User: I want to learn what makes a minibinder better against this target, a TraR/DksA family transcriptional regulator from Streptomycetaceae. Which surface of the target does the starting binder cover?
Target: MLKPVRQHLRDPSYDFDVGPGWRQLVLECHRAVVAEFPEYELLAVKQKWGSLSFQAFPRLWEPGGNWTDAEYSRLHAVTDAFADRSQGICERCGADGSLRESRRILLVLCDRCETLVPEHGRL
Starting binder: MDEEVRERFEELREEVREYREEVDSPNSRDPAYILFNAIDDAAQEEEDPEELRRFRDLVAEAKERFKEASEKGRMEEAYDELEELLNRLLS

Predicted structure:
């Protein structure tokens, strides 16, 4: 599923750090980003504080700069939209979910997965 | 605060100070973005729930200002936000 996304990694050995329920969301984020920035450089894909963190630059970073402030801002607007969407998608199973703020480790979970993941558990 | 987390924040603060000496370079965004995400990653390794909530709040407050400065190319302000964040995390 995520092989096309991995082609953009700065570090090809990087392992994505999101639960299985967000795999489709990550693919959709990639499709949105690559449509505008076909050569985007991907640094990381992980969950931070209950939101998707899709960390990318518009192109391979080079000394002297090779993208504009507008391109940088546009990329972040795109990935921010997917970070916002992730807060409503169960990270374990992909169903509609919500951020479980009472947990020690913040997770977005549907009601069913909330009962299945131990209170201090990770995905 | 876990000792390993404190040591990592101190290390990152030194890196921020080193990179901010080159803030007028068009290359200053890559290190700043990487440093912000490294600070955020380190904060999430904290085991103490009270410190973890404090770190979450501090990072959230700094993130908006850091992004606004960085997206508009105001890299002196972006590095100011990184150093202030680390000072508050370490205090």
């Amino acid at each position: 599923m995520l092989k096309p996304v991995r082609q953009h990694l700065r570090d090809p050995s990087y392992d994505f750090d999101v639960g299985p329920g967000w795999r489709q969301l990550v693919l959709e984020c990639h499709r949105a980003v690559v449509a505008e920035f076909p050569e985007y450089e991907l640094l990381a894909v992980k969950q931070k504080w209950g939101s998707l963190s899709f960390q990318a630059f518009p192109r391979l970073w080079e000394p002297g700069g090779n993208w504009t402030d507008a391109e940088y801002s546009r990329l972040h607007a795109v990935t921010d939209a997917f970070a916002d969407r992730s807060q409503g998608i169960c990270e374990r199973c992909g169903a509609d979910g919500s951020l479980r703020e009472s947990r020690r480790i913040l997770l977005v979970l549907c009601d069913r997965c909330e009962t299945l993941v131990p209170e201090h558990g990770r995905l | 605060m876990d000792e390993e987390v404190r040591e990592r924040f101190e290390e990152l603060r030194e890196e921020v100070r080193e990179y901010r000496e080159e803030v007028d370079s068009p290359n200053s965004r890559d290190p700043a973005y990487i440093l912000f995400n490294a600070i955020d990653d380190a904060a999430q390794e904290e085991e103490d729930p009270e410190e973890l909530r404090r770190f979450r709040d501090l990072v959230a407050e700094a993130k908006e200002r850091f992004k606004e400065a960085s997206e508009k190319g105001r890299m002196e302000e972006a590095y100011d936000e990184l150093e202030e964040l680390l000072n508050r995390l370490l205090s």

Advisor: It covers a mixed surface, partly greasy and partly charged. The target's strands offer L43, K46, K48, Q55 and F57; its helix offers D69, Y72, S73, H76 and D80; and loops add R10, W49, W61, E101 and L106. The binder lays its helices 2 and 3 across this. In helix 2, R29 pairs with the target's D69, D30 with R10, and D40 and D41 with the lysines, while Y33 sits among L43, Q55, F57 and H76. In helix 3, R56 pairs with E101 and K67 with D80. All of this is computed, not measured: every structure is a model, and every effect I report rests on how a structure predictor rates the interface.

User: Take Q to I at position 44, in the binder's helix 2. Does it hurt or help predicted binding to the target?

Advisor: Neither: Q to I at position 44 is predicted to leave binding about the same, so the starting design stays the running best. Q44 lies against the target's K48 and W49, and I44 does too. I is greasy where Q is polar, but both are large enough to cover those residues, which may be why little changes.

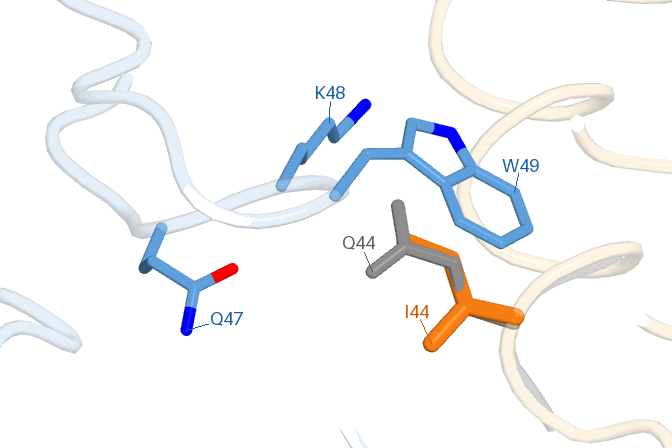
Close-up of Q44I, with the old side chain in gray, the new one in orange and the target's Q47, K48 and W49 in blue. Only one of the repeated predictions is pictured each time, with dashes for its possible hydrogen bonds; the text follows the consensus of the predictions, so the two can differ.

User: Next, D to E at position 30, also in helix 2. How does this candidate fare against the target compared with the running best?

Advisor: With D to E at position 30, the candidate is predicted to fare better, and it becomes the running best. D30 pairs with the target's R10 and touches F57 and W61. E30 keeps all of that and also reaches W67. The longer side chain, with the same charge, probably accounts for the extra contact. The gain comes even though the backbone hydrogen bond from the binder's E47 to the target's R104 disappears.

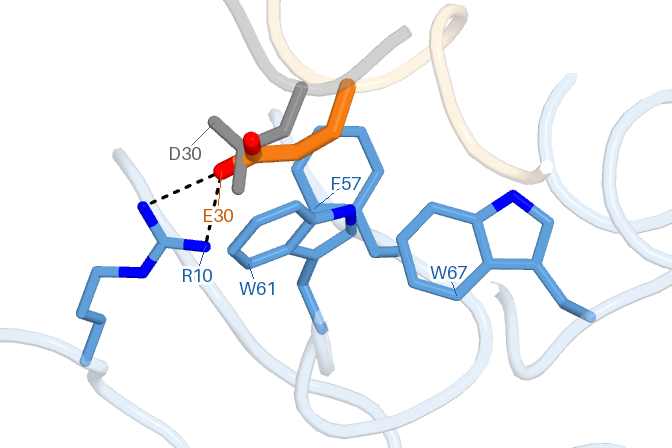
Close-up of D30E, showing the target's R10, F57, W61 and W67.

User: Help me understand L to S at position 52, in helix 3. What does it do to how well the binder recognises the target?

Advisor: For L to S at position 52, predicted recognition looks essentially the same, and the running best stands. L52 rests on the target's W49, while the small, polar S52 hardly meets it. Losing a greasy contact would normally be expected to cost something, and the modelled contacts don't show why it doesn't here.

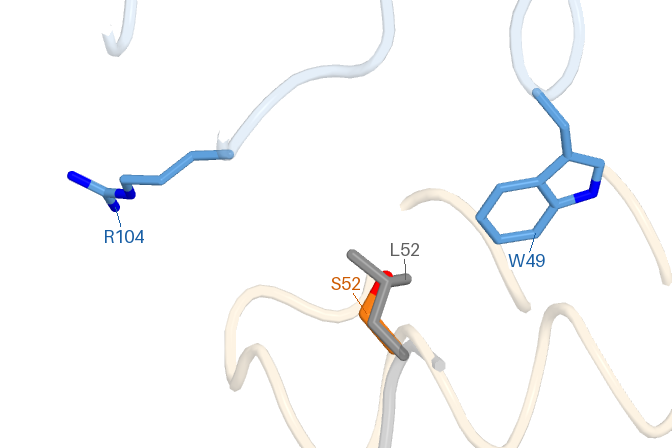
Close-up of L52S, showing the target's W49 and R104.

User: And L to A at the same position 52? Is the interaction likely to be reinforced?

Advisor: No, L to A at position 52 likely undermines it, with a large predicted loss, and it is not carried forward. A52 also leaves the target's W49 nearly untouched, just as S52 does, yet the two outcomes differ widely. Contact with W49 therefore can't explain the difference, and position 52 remains a puzzle.

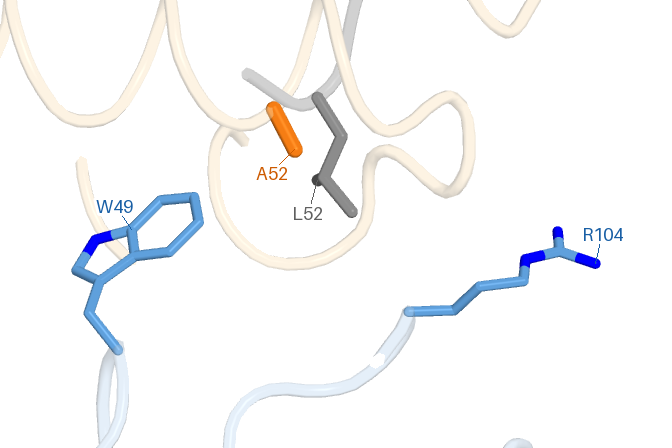
Close-up of L52A, showing the target's W49 and R104.

User: What about D to V at position 41 in helix 2? Is it a favourable change for binding the target?

Advisor: Unfavourable: D to V at position 41 is predicted to be far worse, and the running best is unchanged. D41 pairs with the target's K46 and K48. V carries no charge, so it can't replace those pairings, which likely matters between two lysines. The model places this candidate too uncertainly for its new contacts to be read.

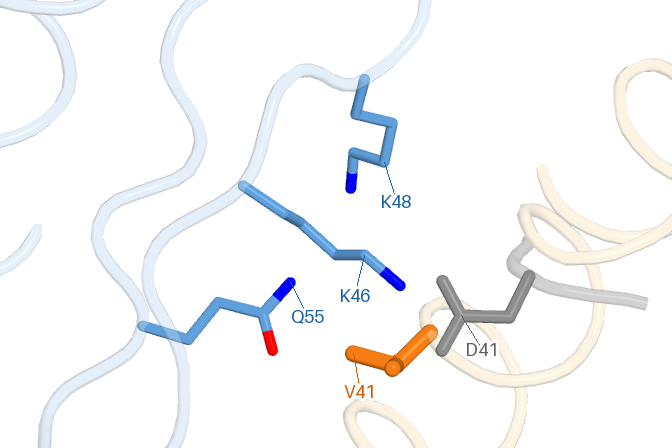
Close-up of D41V, showing the target's K46, K48 and Q55.

User: Now Y to M at position 33, in the middle of helix 2. Does it hurt or help?

Advisor: Y to M at position 33 is predicted to hurt, and badly, so the running best stays. Y33 touches the target's L43, Q55, F57 and H76; M33 keeps only F57. M is greasy but has no aromatic ring, and it seems unable to cover the same patch. A new hydrogen bond from the binder's E71 to the target's H76 doesn't make up for it.

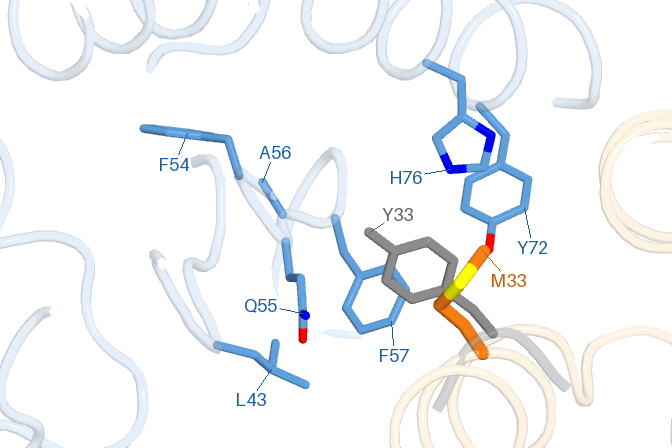
Close-up of Y33M, showing the target's L43, F54, Q55, A56, F57, Y72 and H76.

User: Then keep an aromatic ring: Y to W at position 33. How does that fare against the running best?

Advisor: Y to W at position 33 is predicted to fare far worse, and it is set aside. W33 still meets the target's F57 and H76, and it adds packing and a hydrogen bond to Y72, but it loses L43 and Q55. An aromatic ring alone is evidently not enough in the model; the bulkier W may simply suit this spot less well.

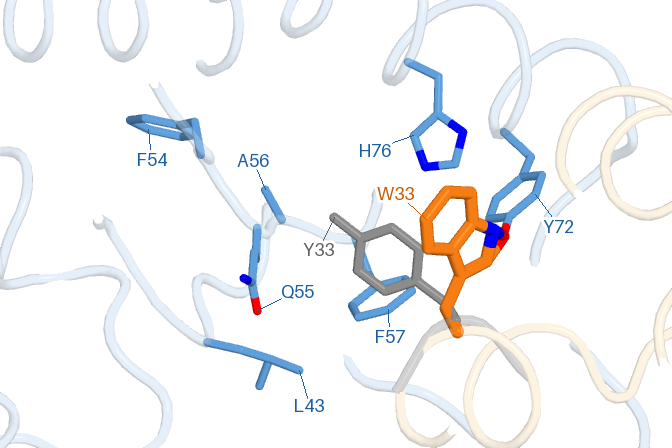
Close-up of Y33W, showing the target's L43, F54, Q55, A56, F57, Y72 and H76.

User: Back to position 30, with E to Q. What does this do to recognition of the target?

Advisor: With E to Q at position 30, predicted recognition suffers greatly, and the running best remains. Q30 still lies against the target's F57, W61 and W67, but the salt bridge to R10 is gone. Q is close to E in size and lacks its charge, so the lost charge is the likeliest reason. The binder's Y33 also shifts, giving up the target's L43 for Y72.

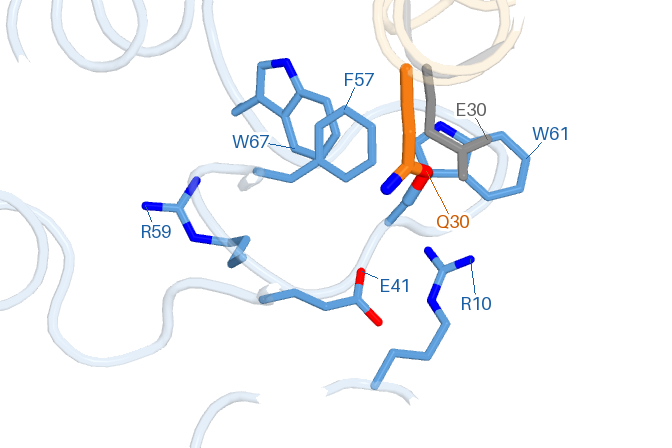
Close-up of E30Q, showing the target's R10, E41, F57, R59, W61 and W67.

User: Consider Y to L at position 33. Is the interaction likely to be reinforced?

Advisor: No, Y to L at position 33 likely undermines it, again by a wide margin, and nothing is carried forward. L33 touches the target's F57 and Y72 but loses L43, Q55 and H76. Like M, it is greasy without a ring or a polar group, which probably leaves this mixed patch poorly served.

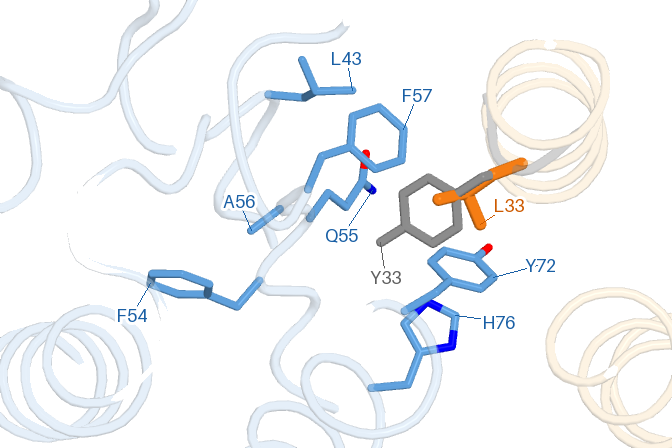
Close-up of Y33L, showing the target's L43, F54, Q55, A56, F57, Y72 and H76.

User: At position 44 again, is Q to A favourable for binding the target?

Advisor: Unfavourable: Q to A at position 44 is predicted to be far worse, so the running best holds. In the running best, the side chain of Q44 packs on the target's K48 and W49 and hydrogen-bonds to the backbone of W49. A44 keeps only some packing on W49. It is probably too small to fill the space, and contacts made by the binder's Y33, N37 and R56 weaken as well.

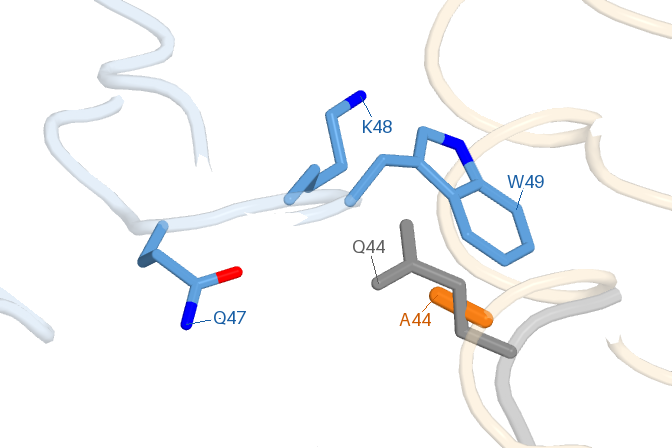
Close-up of Q44A, showing the target's Q47, K48 and W49.

User: Position 71 in helix 3 holds an E. Does E to D hurt or help?

Advisor: E to D at position 71 is predicted to hurt severely, and the running best is kept. E71 lies against the target's Y72 and S73, with the like-charged D80 nearby. D71 loses Y72, though it gains a hydrogen bond to H76. The charge is the same, so the shorter reach is the likely problem.

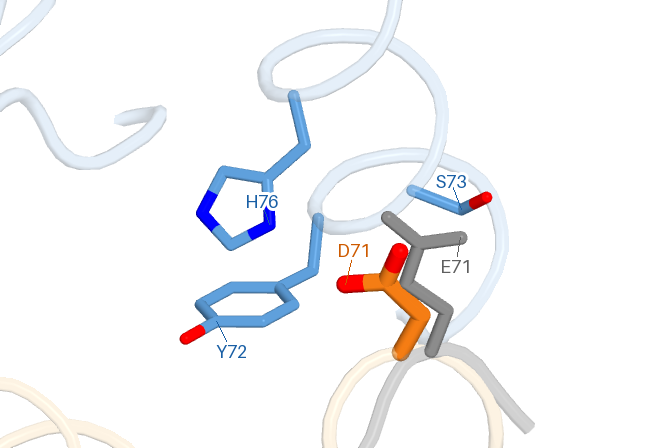
Close-up of E71D, showing the target's Y72, S73 and H76.

User: What if the charge is reversed there, E to K at position 71? How does that candidate compare with the running best?

Advisor: E to K at position 71 is predicted to fare worse, plainly though not drastically, and it is dropped. K71 still packs on the target's Y72 and S73, and it no longer sets a like charge near D80. Its own contacts therefore don't explain the loss. Elsewhere, the binder's Y33 lets go of the target's L43, which may contribute.

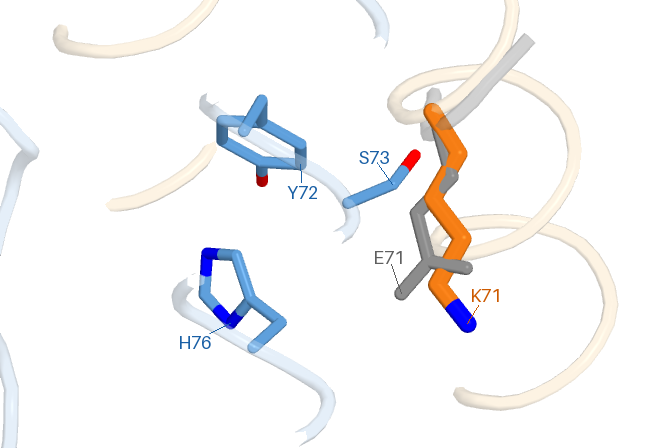
Close-up of E71K, showing the target's Y72, S73 and H76.

User: Turn to R to F at position 56, in helix 3. What is its effect on recognition?

Advisor: With R to F at position 56, predicted recognition suffers heavily, and the running best stays. R56 packs on the target's W49 and L106 and pairs with E101. F56 keeps the packing but has no charge for E101, so the missing salt bridge is a reasonable suspect. The binder's E30 also loses touch with the target's W67.

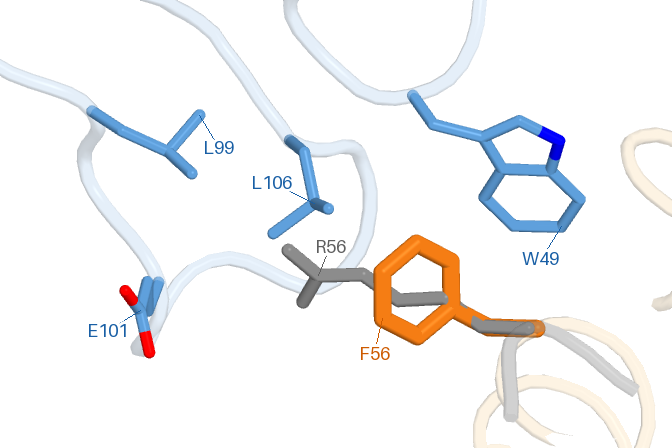
Close-up of R56F, showing the target's W49, L99, E101 and L106.

User: And R to S at position 56? Is the interaction likely to be reinforced?

Advisor: No, R to S at position 56 likely undermines it, by a large predicted margin, and the running best is unchanged. S56 keeps W49 but loses both L106 and the salt bridge to E101 on the target. It is small as well as uncharged, so both reach and charge are missing. The binder's Y33 and E71 lose contacts too.

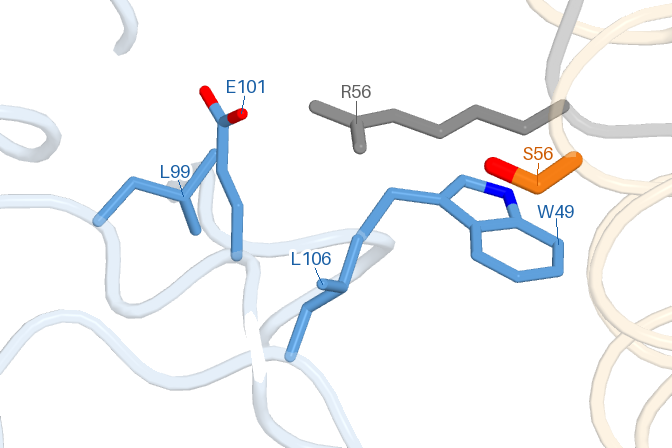
Close-up of R56S, showing the target's W49, L99, E101 and L106.

User: Is E to I at position 30 a favourable change?

Advisor: Unfavourable: E to I at position 30 is predicted to be far worse and is not kept. I30 still packs on the target's F57, W61 and W67, but it can't pair with R10. As with Q30, the packing survives and the charge does not, which again points to the salt bridge.

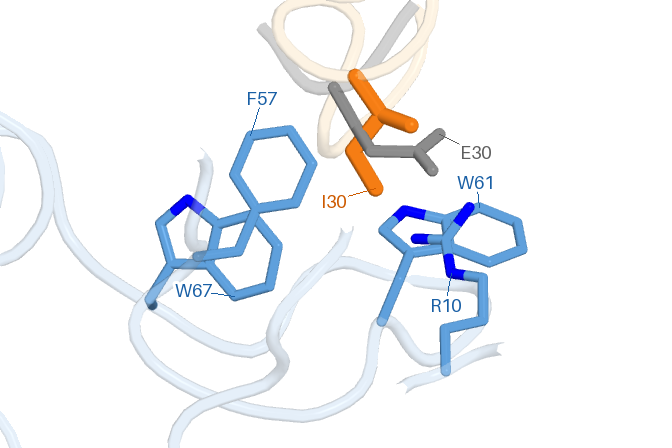
Close-up of E30I, showing the target's R10, F57, W61 and W67.

User: One turn before that sits R29. Does R to I at position 29 hurt or help?

Advisor: R to I at position 29 is predicted to hurt, to a plain degree, and the running best stays. R29 pairs with the target's D69 and packs on Y72. I29 keeps Y72 only, and an uncharged side chain can't answer D69, which likely explains at least part of the loss.

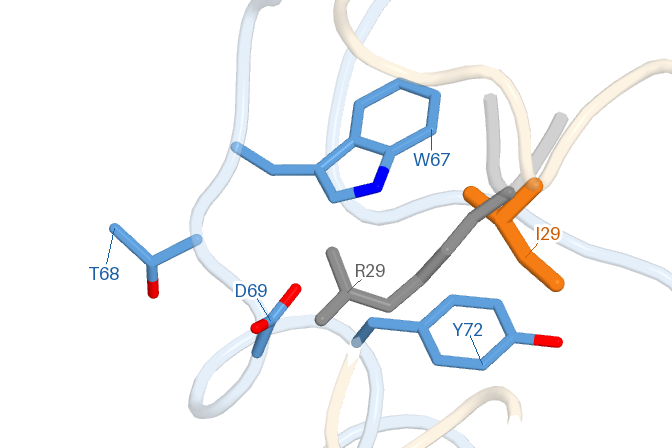
Close-up of R29I, showing the target's W67, T68, D69 and Y72.

User: Now Y to H at position 19, in helix 1. How does this candidate fare against the running best?

Advisor: With Y to H at position 19, the candidate is predicted to fare better, and it becomes the running best. Neither Y19 nor H19 has a steady contact with the target, so any benefit must be indirect. The one new contact is a hydrogen bond from the backbone of the binder's N27 to the target's W61. How a change in helix 1 would bring that about, the model doesn't show.

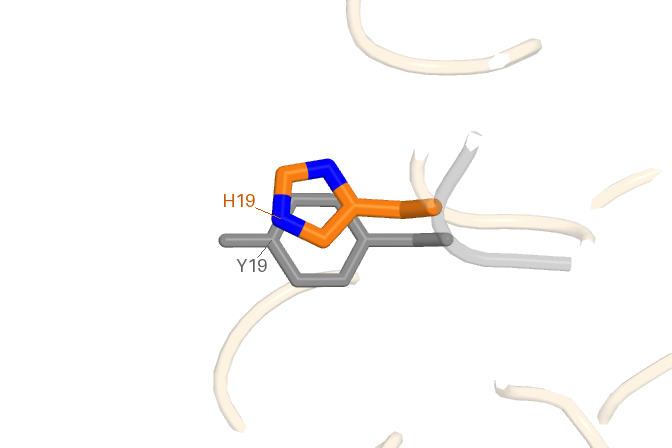
Close-up of Y19H, with no target residue near enough to be drawn.

User: Where does that leave the design overall?

Advisor: The overall best combines D to E at position 30 with Y to H at position 19, and it is predicted to be far better than the starting design.
Final binder: MDEEVRERFEELREEVREHREEVDSPNSREPAYILFNAIDDAAQEEEDPEELRRFRDLVAEAKERFKEASEKGRMEEAYDELEELLNRLLS

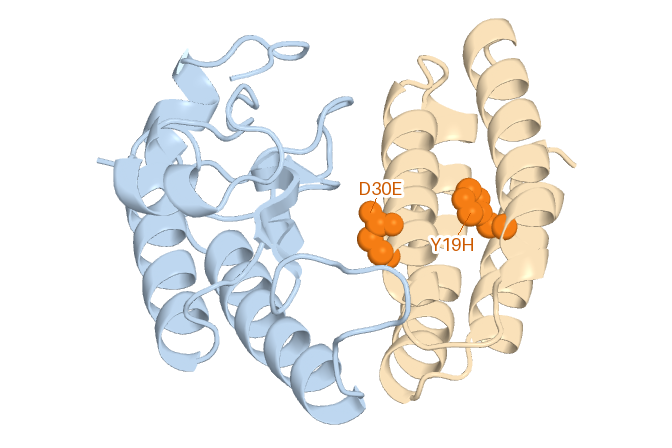
The whole final complex, target in pale blue and binder in pale orange, with the side chains that differ from the start as orange spheres.

User: So what does this target want from a binder?

Advisor: The predictions favor matching its charges while fitting its greasy patches closely. At position 30, they favor an acid facing the target's R10, with E better than D; Q and I keep the packing and still lose badly. Position 41 also favors an acid, near K46 and K48, though only V is tried against it. Positions 29 and 56 favor R, facing D69 and E101; greasy replacements there give up the salt bridge, and S at 56 gives up packing too.

Position 33 favors Y, beside L43, Q55, F57 and H76: M, L and W all lose L43 and Q55, and all fare far worse. Position 71 favors E, since both the shorter D and the oppositely charged K are worse, K less so. At position 44, avoid a side chain as small as A; Q and I look equivalent, though that comparison is made before E30 is in place. Position 52 gives no clear rule, because S is tolerated and A is not. H at position 19 is favored for reasons the contacts leave open. The binder's N37, D40 and K67 also meet the target in the model, but no substitution tests them.